Q: What is the target, and where does the binder sit?

A: It is bacterial 2-amino-4-hydroxy-6-hydroxymethyldihydropteridine pyrophosphokinase, an enzyme of folate synthesis. The binder, a nanobody, sits across a helix and neighbouring strands and loops.

Q: Both chains are numbered sequentially, without an antibody scheme. Here is the target: MTRAFLSLGSNMGDSLTLLRNAVDSLDGVVAVSPLYRTDPVGGPEQDPFLNIVVEIDTDLTPHELLGVCHRLEAAADRVRVVRWGPRTLDVDIVWMDGVTIAEPDLEIPHPRMRSRRFVMAPLADLAPDVAGADWREQAEGHVDRLGPLAAESH

And the starting nanobody: QVQLQESGGGLVQAGGSLRLSCAAAGRTSGTKRMGWFRQAPGKEREFVGTMLVGVGETYYADSVKGRFIISRDNAKNTVYLQMNSLKPEDTAVYYCAASERSGFDPGVGTYWGQGTQVTVSS

Predicted structure:
């Protein structure tokens, strides 16, 4: 078993459903971070970006776990279609204990994790050791902490 | 930065076929989705179809479903749009798009080509 962290994000109006379905489909879930919101960057037609980090224990190799991330993203495409195409879910491997990979299709730790507050804030809630003491100063962007994912589902 | 170059546009009679190509160059790692949009004169740019790069799964707008096919050559970082049974209503400038996210977002991480003209005569 290897400790790993996945970042899940969605910027669509049904984002809670996509995030909940993705978590329910993952094996080995140990913890789910609070939900975070980032205001949209584009015009008024965009939904807010919602983010969580999920901690898992896994026996999967890094490339097998990448396959899981890809399959979760594909499953989300079938939920709803809007003007800019299907509404989507991003699932990224942020960290795997003892793993360093720098390949064209896979980098672990994720190369942009430490600069992204929408990743680092939920990660720090679960794993202060991985986030490090200086993450608040190093991460960029603004996020609002919304609370537990499950508590908002009824 | 990803640079996208479309090619293969042109004039075709109704009922005919064209194949568009979109070559991606530059920093192509991290691209999760590629797709096609089109813009007819006086109209807003509209979604045509898309592919999730990691799994190859495709999705199409209703107006083109069953007529258009997206495929990819991984070795060339090239995505194709095979357009069959073309109609005058398909006349537009066709744009390739690539995203570092699994969706297209006017904000961060979406890149656009220059466009290629497709004209379908009746």
């Amino acid at each position: 078993m290897t400790r790993a962290f996945l970042s899940l994000g969605s910027n669509m109006g049904d984002s809670l459903t996509l995030l909940r379905n993705a978590v329910d489909s993952l094996d080995g879930v140990v913890a789910v971070s609070p939900l975070y919101r980032t205001d949209p960057v584009g015009g008024p037609e965009q939904d807010p970006f919602l983010n969580i980090v999920v901690e898992i224990d896994t026996d999967l190799t890094p490339h097998e776990l990448l396959g899981v991330c890809h399959r979760l993203e594909a499953a989300a495409d079938r939920v709803r279609v809007v003007r800019w195409g299907p509404r989507t879910l991003d699932v990224d491997i942020v960290w795997m204990d003892g793993v360093t990979i720098a390949e064209p299709d896979l980098e672990i730790p994720h190369p942009r994790m430490r600069s992204r507050r929408f990743v680092m804030a939920p990660l720090a809630d679960l794993a202060p050791d991985v986030a490090g003491a200086d993450w608040r100063e190093q991460a960029e962007g603004h996020v609002d902490r919304l609370g537990p994912l499950a508590a908002e589902s009824h | 930065q990803v640079q996208l170059q479309e090619s293969g546009g042109g004039l075709v009679q109704a009922g005919g076929s064209l194949r568009l190509s979109c070559a991606a160059a530059g920093r192509t790692s991290g691209t999760k989705r590629m797709g096609w949009f089109r813009q007819a004169p006086g109209k807003e740019r509209e979604f045509v179809g898309t592919m999730l790069v990691g799994v190859g799964e495709t999705y199409y707008a209703d107006s083109v479903k069953g007529r258009f096919i997206i495929s990819r050559d991984n070795a060339k970082n090239t995505v194709y749009l095979q357009m069959n049974s073309l109609k005058p209503e398909d006349t537009a400038v066709y744009y390739c798009a690539a995203s570092e996210r699994s969706g297209f977002d006017p904000g961060v991480g979406t890149y656009w080509g220059q466009g290629t003209q497709v004209t379908v005569s009746s």

What kind of evidence is there?

A: Structures and outcomes alike are predictions about the interface, untested by experiment.

Q: What does R101G do in the nanobody's CDR3?

A: R101 rests against target F49 and forms a salt bridge with target D90. The mutant scores far below the start. It has no reliable pose, plausibly because glycine supplies neither the packing nor the charge.

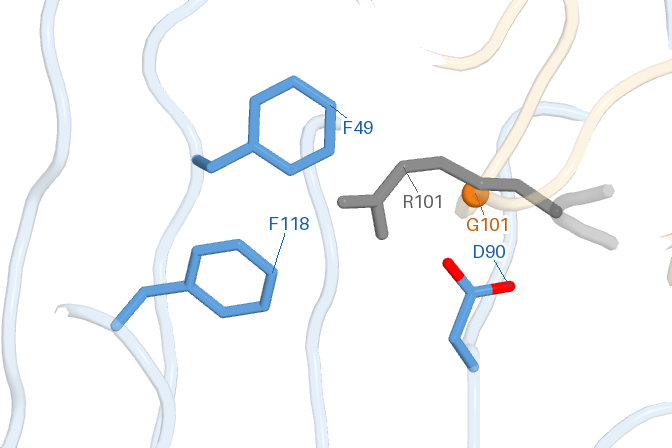
R101G beside target F49, D90 and F118, with the old side chain gray, the new one orange and target residues blue. Dashes in these pictures mark polar contacts in a single prediction; a bond that most other predictions lack is treated as absent in the text.

Q: And L52S in CDR2?

A: L52 lies against A74 and D77 on the target helix. The modelled interaction gets weaker. Serine makes no lasting contact, and binder K32 stops packing against target E73, so serine is probably too small and polar to replace leucine.

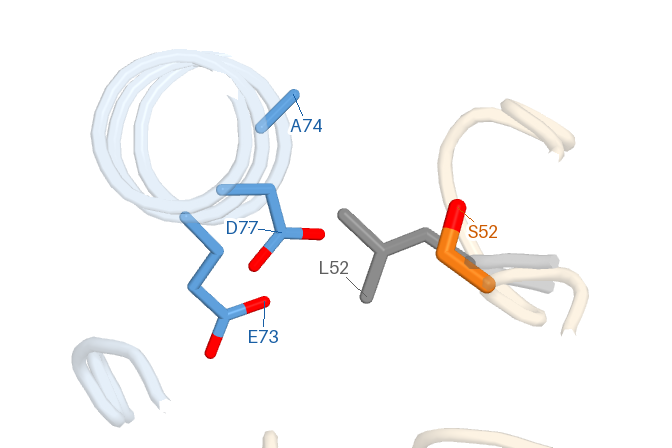
L52S with target E73, A74 and D77.

Q: What about L52Y?

A: This replaces the same leucine over target A74 and D77, and the modelled interface deteriorates sharply. No dependable pose emerges. With serine also unfavorable, the position seems to suit a medium-sized hydrophobic side chain.

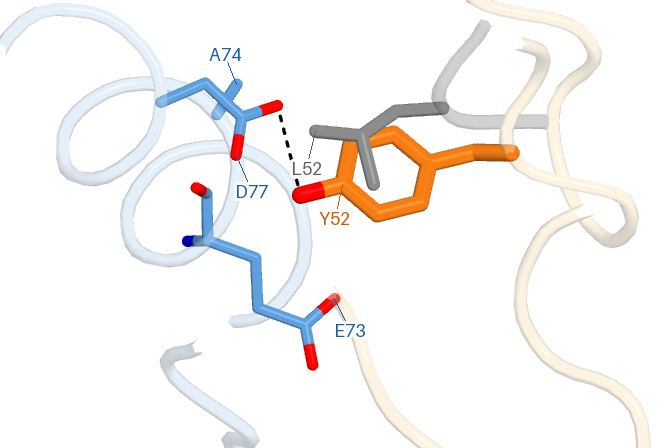
L52Y with target E73, A74 and D77.

Q: How does G30S/D105T fare?

A: G30 in CDR1 has no stable partner, while D105 in CDR3 hydrogen-bonds to target N11. The mutant scores level with the start, which remains the current lead. S30 grazes target R112, T105 brushes target N11, Q46 and F49, and binder S102 gains a hydrogen bond to target E73. Small gains and losses may cancel.

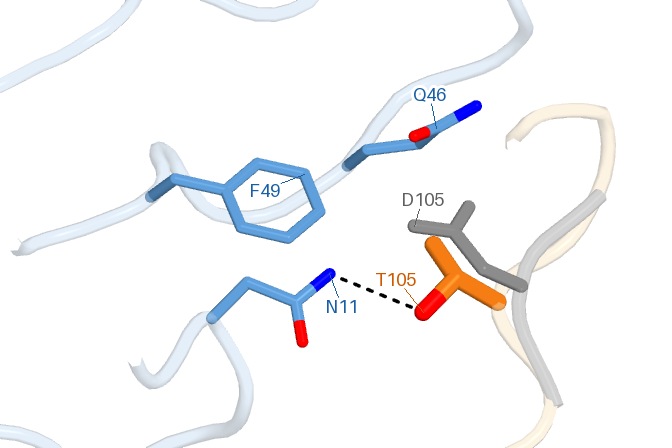
D105T with target N11, Q46 and F49.

Q: What happens with S29A/S102N/G103Y?

A: S29 in CDR1 leans on target P104. In CDR3, S102 hydrogen-bonds to target D90 and the L89 backbone, and G103 skims target T88. Together the swaps are predicted to diminish binding greatly, leaving no trustworthy pose. Larger residues may disrupt those hydrogen bonds, but no single swap can be blamed.

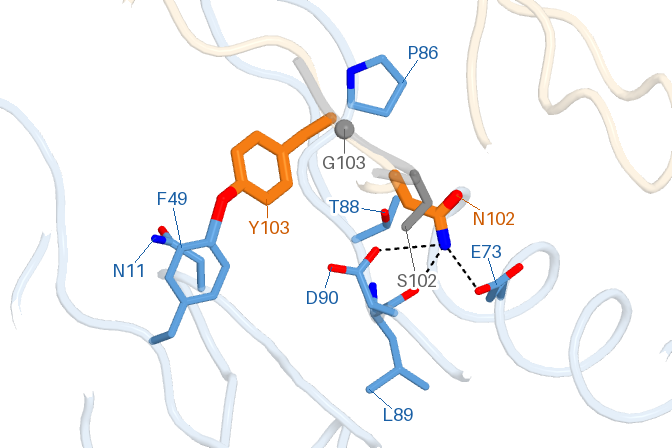
S102N/G103Y with target N11, F49, E73, P86, T88, L89 and D90.

Q: And S29G/R33K/D105N?

A: S29 meets target P104, R33 in CDR1 pairs with target D77, and binder D105 bonds to target N11. This mutant underperforms badly in silico. Its placement is uncertain, so contacts cannot identify the cause, though lysine may not reproduce arginine's salt-bridge geometry.

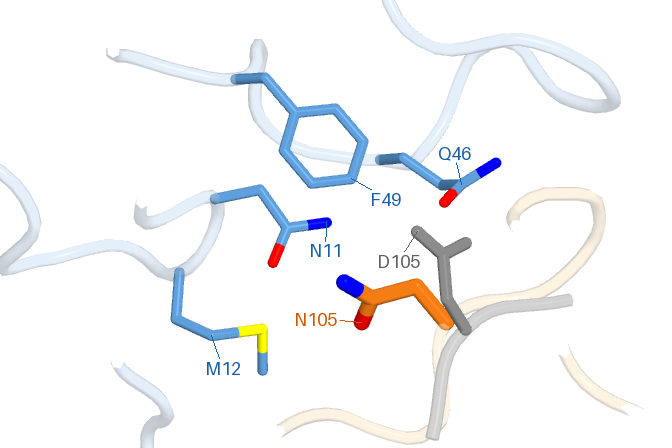
D105N with target N11, M12, Q46 and F49.

Q: What comes of T31I/D105T?

A: T31 in CDR1 makes no consistent contact, and binder D105 has its bond to target N11. Predicted binding is essentially unchanged, so neither swap is kept. I31 finds no partner, and T105 again only brushes the target, suggesting that the N11 bond is dispensable.

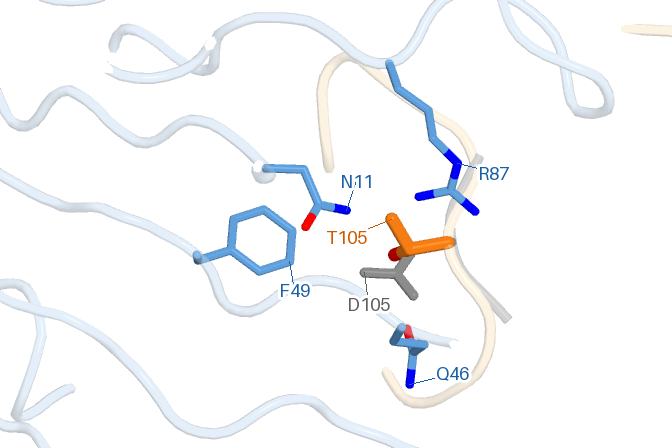
D105T with target N11, Q46, F49 and R87.

Q: How about L52N/G54L/E57F in CDR2?

A: L52 covers target A74 and D77, G54 grazes target H70, and E57 forms a salt bridge with target R78. The modelled interaction gets much weaker, with no credible pose. Losing leucine may contribute, as in the single mutants, but added bulk and the lost charge could also matter.

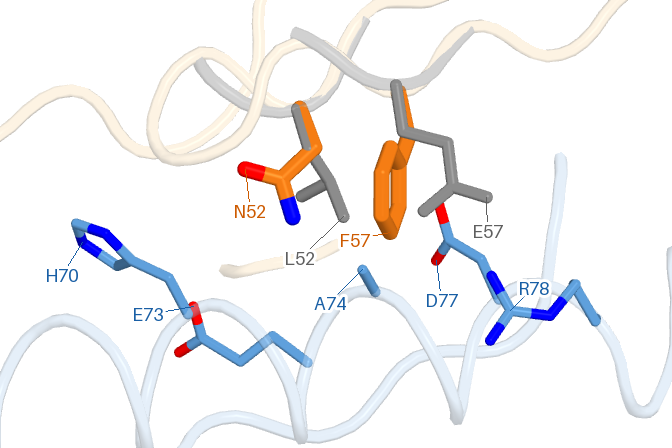
L52N/E57F laid onto the earlier design's pose, with target H70, E73, A74, D77 and R78.

Q: What does G30L do?

A: G30 has no regular contact with the target. The swap is predicted to boost binding, and this mutant becomes the current lead. L30 nestles against target H110, P111 and R112. Nearby, binder R27 packs against target P111, while binder T28 and S29 hydrogen-bond to the backbone of target P104. Leucine probably supplies nonpolar surface that glycine and serine lack, settling CDR1 onto these loops.

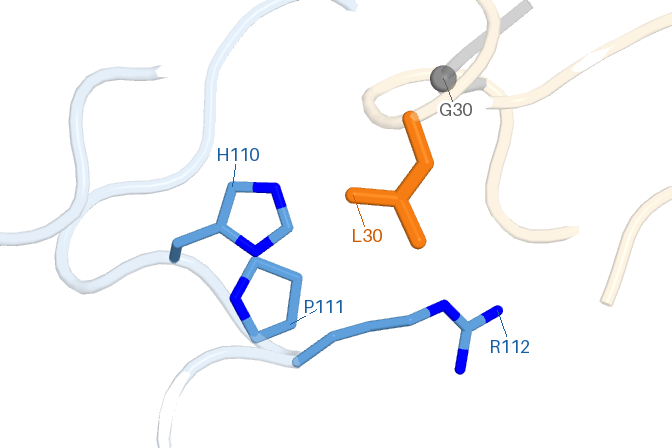
G30L with target H110, P111 and R112.

Q: And G103N/F104K on that background?

A: In CDR3, G103 lightly touches target P86, and F104 lies against target W84. The modelled interface improves, so both swaps carry forward. N103 packs against target T88, and K104 forms a salt bridge with target D77. Binder K32 trades its salt bridge with target D90 for packing, while binder F47 and Y59 lose contact with target G85 and P86, respectively. Extra positive charge plausibly suits this acidic patch, though neither swap is tested alone.

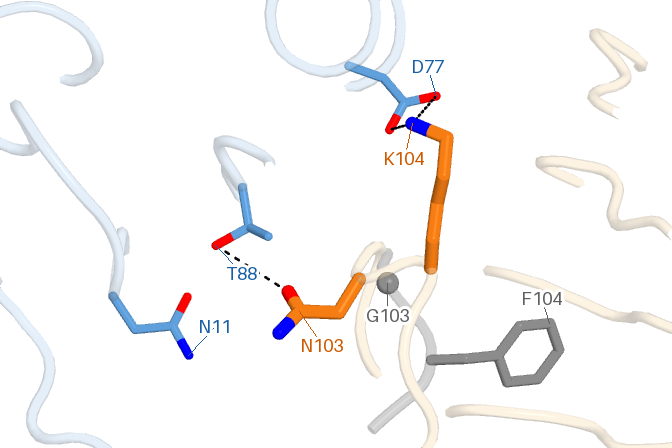
G103N/F104K with target N11, D77 and T88, the old binder laid onto the new pose.

Q: What about L30V?

A: L30 sits against target H110, P111 and R112. The mutant scores about the same as the current lead, so leucine stays. Valine keeps P111 and R112, which seems sufficient, although binder S29 loses its packing against target D105 and binder R27 approaches the like-charged target R112.

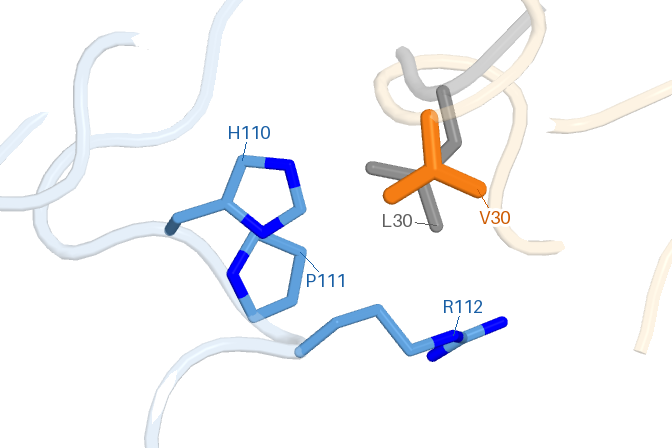
L30V with target H110, P111 and R112.

Q: How does Y59T/N103G/V108R compare?

A: Y59 in CDR2 now lacks a stable contact, N103 rests on target T88, and V108 in CDR3 grazes target V41. The mutant outperforms the current lead in silico and replaces it. T59 has no partner, G103 skims target T88, and R108 brushes target V41, E45 and F118. Binder K32 regains its salt bridge with target D90, giving up packing there and a hydrogen bond to the target V91 backbone. Binder S102 now packs against target E73. The benefit may be indirect and cannot be assigned to one swap.

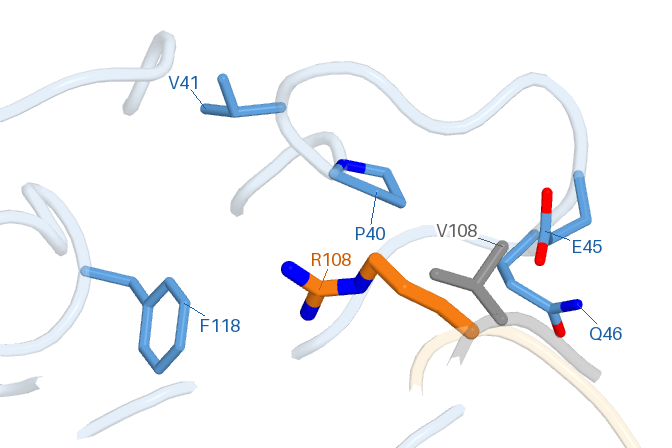
V108R with target P40, V41, E45, Q46 and F118.

Q: And T28A/V55I/G103D?

A: T28 bonds to the backbone of target P104, V55 in CDR2 contacts target H70 and A74, and G103 skims target T88. This mutant scores far below the current lead and cannot be placed reliably. A lost hydrogen bond, crowding at the helix or negative charge near an acidic surface could each contribute.

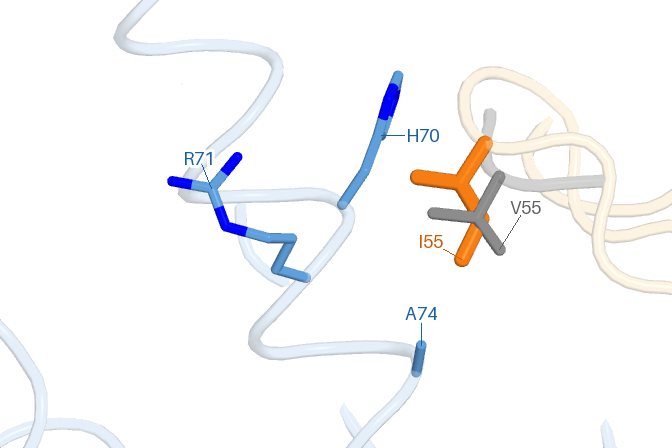
V55I with target H70, R71 and A74.

Q: What does E57Q change?

A: E57 forms a salt bridge with target R78. The modelled interaction holds steady, and glutamate stays. Q57 packs against target A74 and R78 and hydrogen-bonds to target D77, R78 and the A74 backbone, which probably offsets the lost charge.

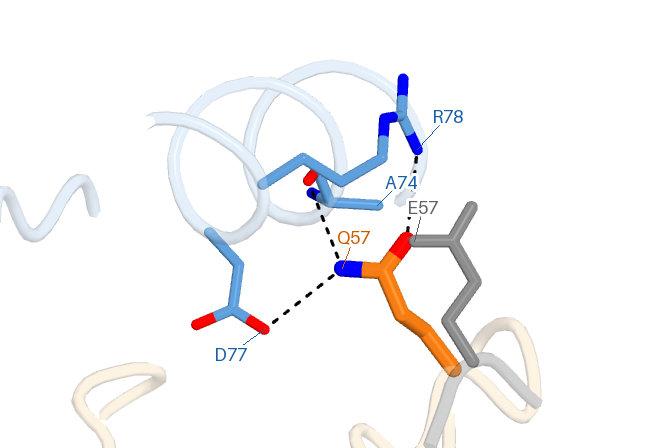
E57Q with target A74, D77 and R78.

Q: And R108M?

A: R108 makes glancing contact with target V41, E45 and F118. The mutant performs comparably in silico, so arginine remains. Methionine packs against target V41, suggesting that positive charge is not essential here.

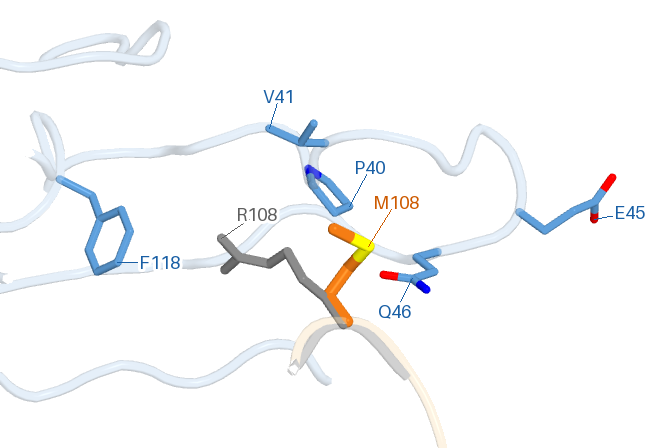
R108M with target P40, V41, E45, Q46 and F118.

Q: Which design is best overall?

A: The one carrying G30L/Y59T/F104K/V108R, with position 103 back to glycine. It scores far above the start, and its interface is predicted with confidence. Its sequence is: QVQLQESGGGLVQAGGSLRLSCAAAGRTSLTKRMGWFRQAPGKEREFVGTMLVGVGETTYADSVKGRFIISRDNAKNTVYLQMNSLKPEDTAVYYCAASERSGKDPGRGTYWGQGTQVTVSS

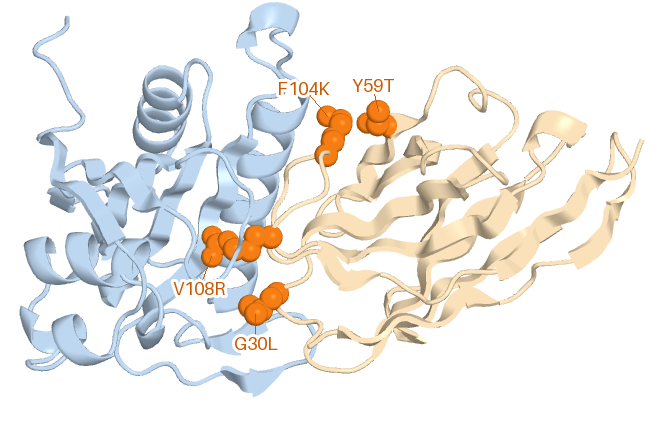
The final complex, with the target pale blue, the binder pale orange and side chains that differ from the start as orange spheres.

Q: What does this target want from a binder?

A: The predictions favor positive side chains facing its acidic residues: binder K32 at target E73, D90 and D92, binder R33 and K104 at target D77, and binder R27 at target E107. In CDR3, R101 lies against target F49, S102 hydrogen-bonds to target L89 and D90, and E100 pairs with target R112 and R116.

They also favor well-fitted aliphatic packing: leucine or valine at binder position 30 against target P111 and R112, with binder L52 and V55 on the helix. Position 57 accepts glutamate or glutamine, and 108 arginine or methionine.

They argue against glycine at 101 and serine or tyrosine at 52. Tyrosine or aspartate at 103 and replacements for R33, V55 or S102 also warrant caution, though that evidence comes only from combined swaps.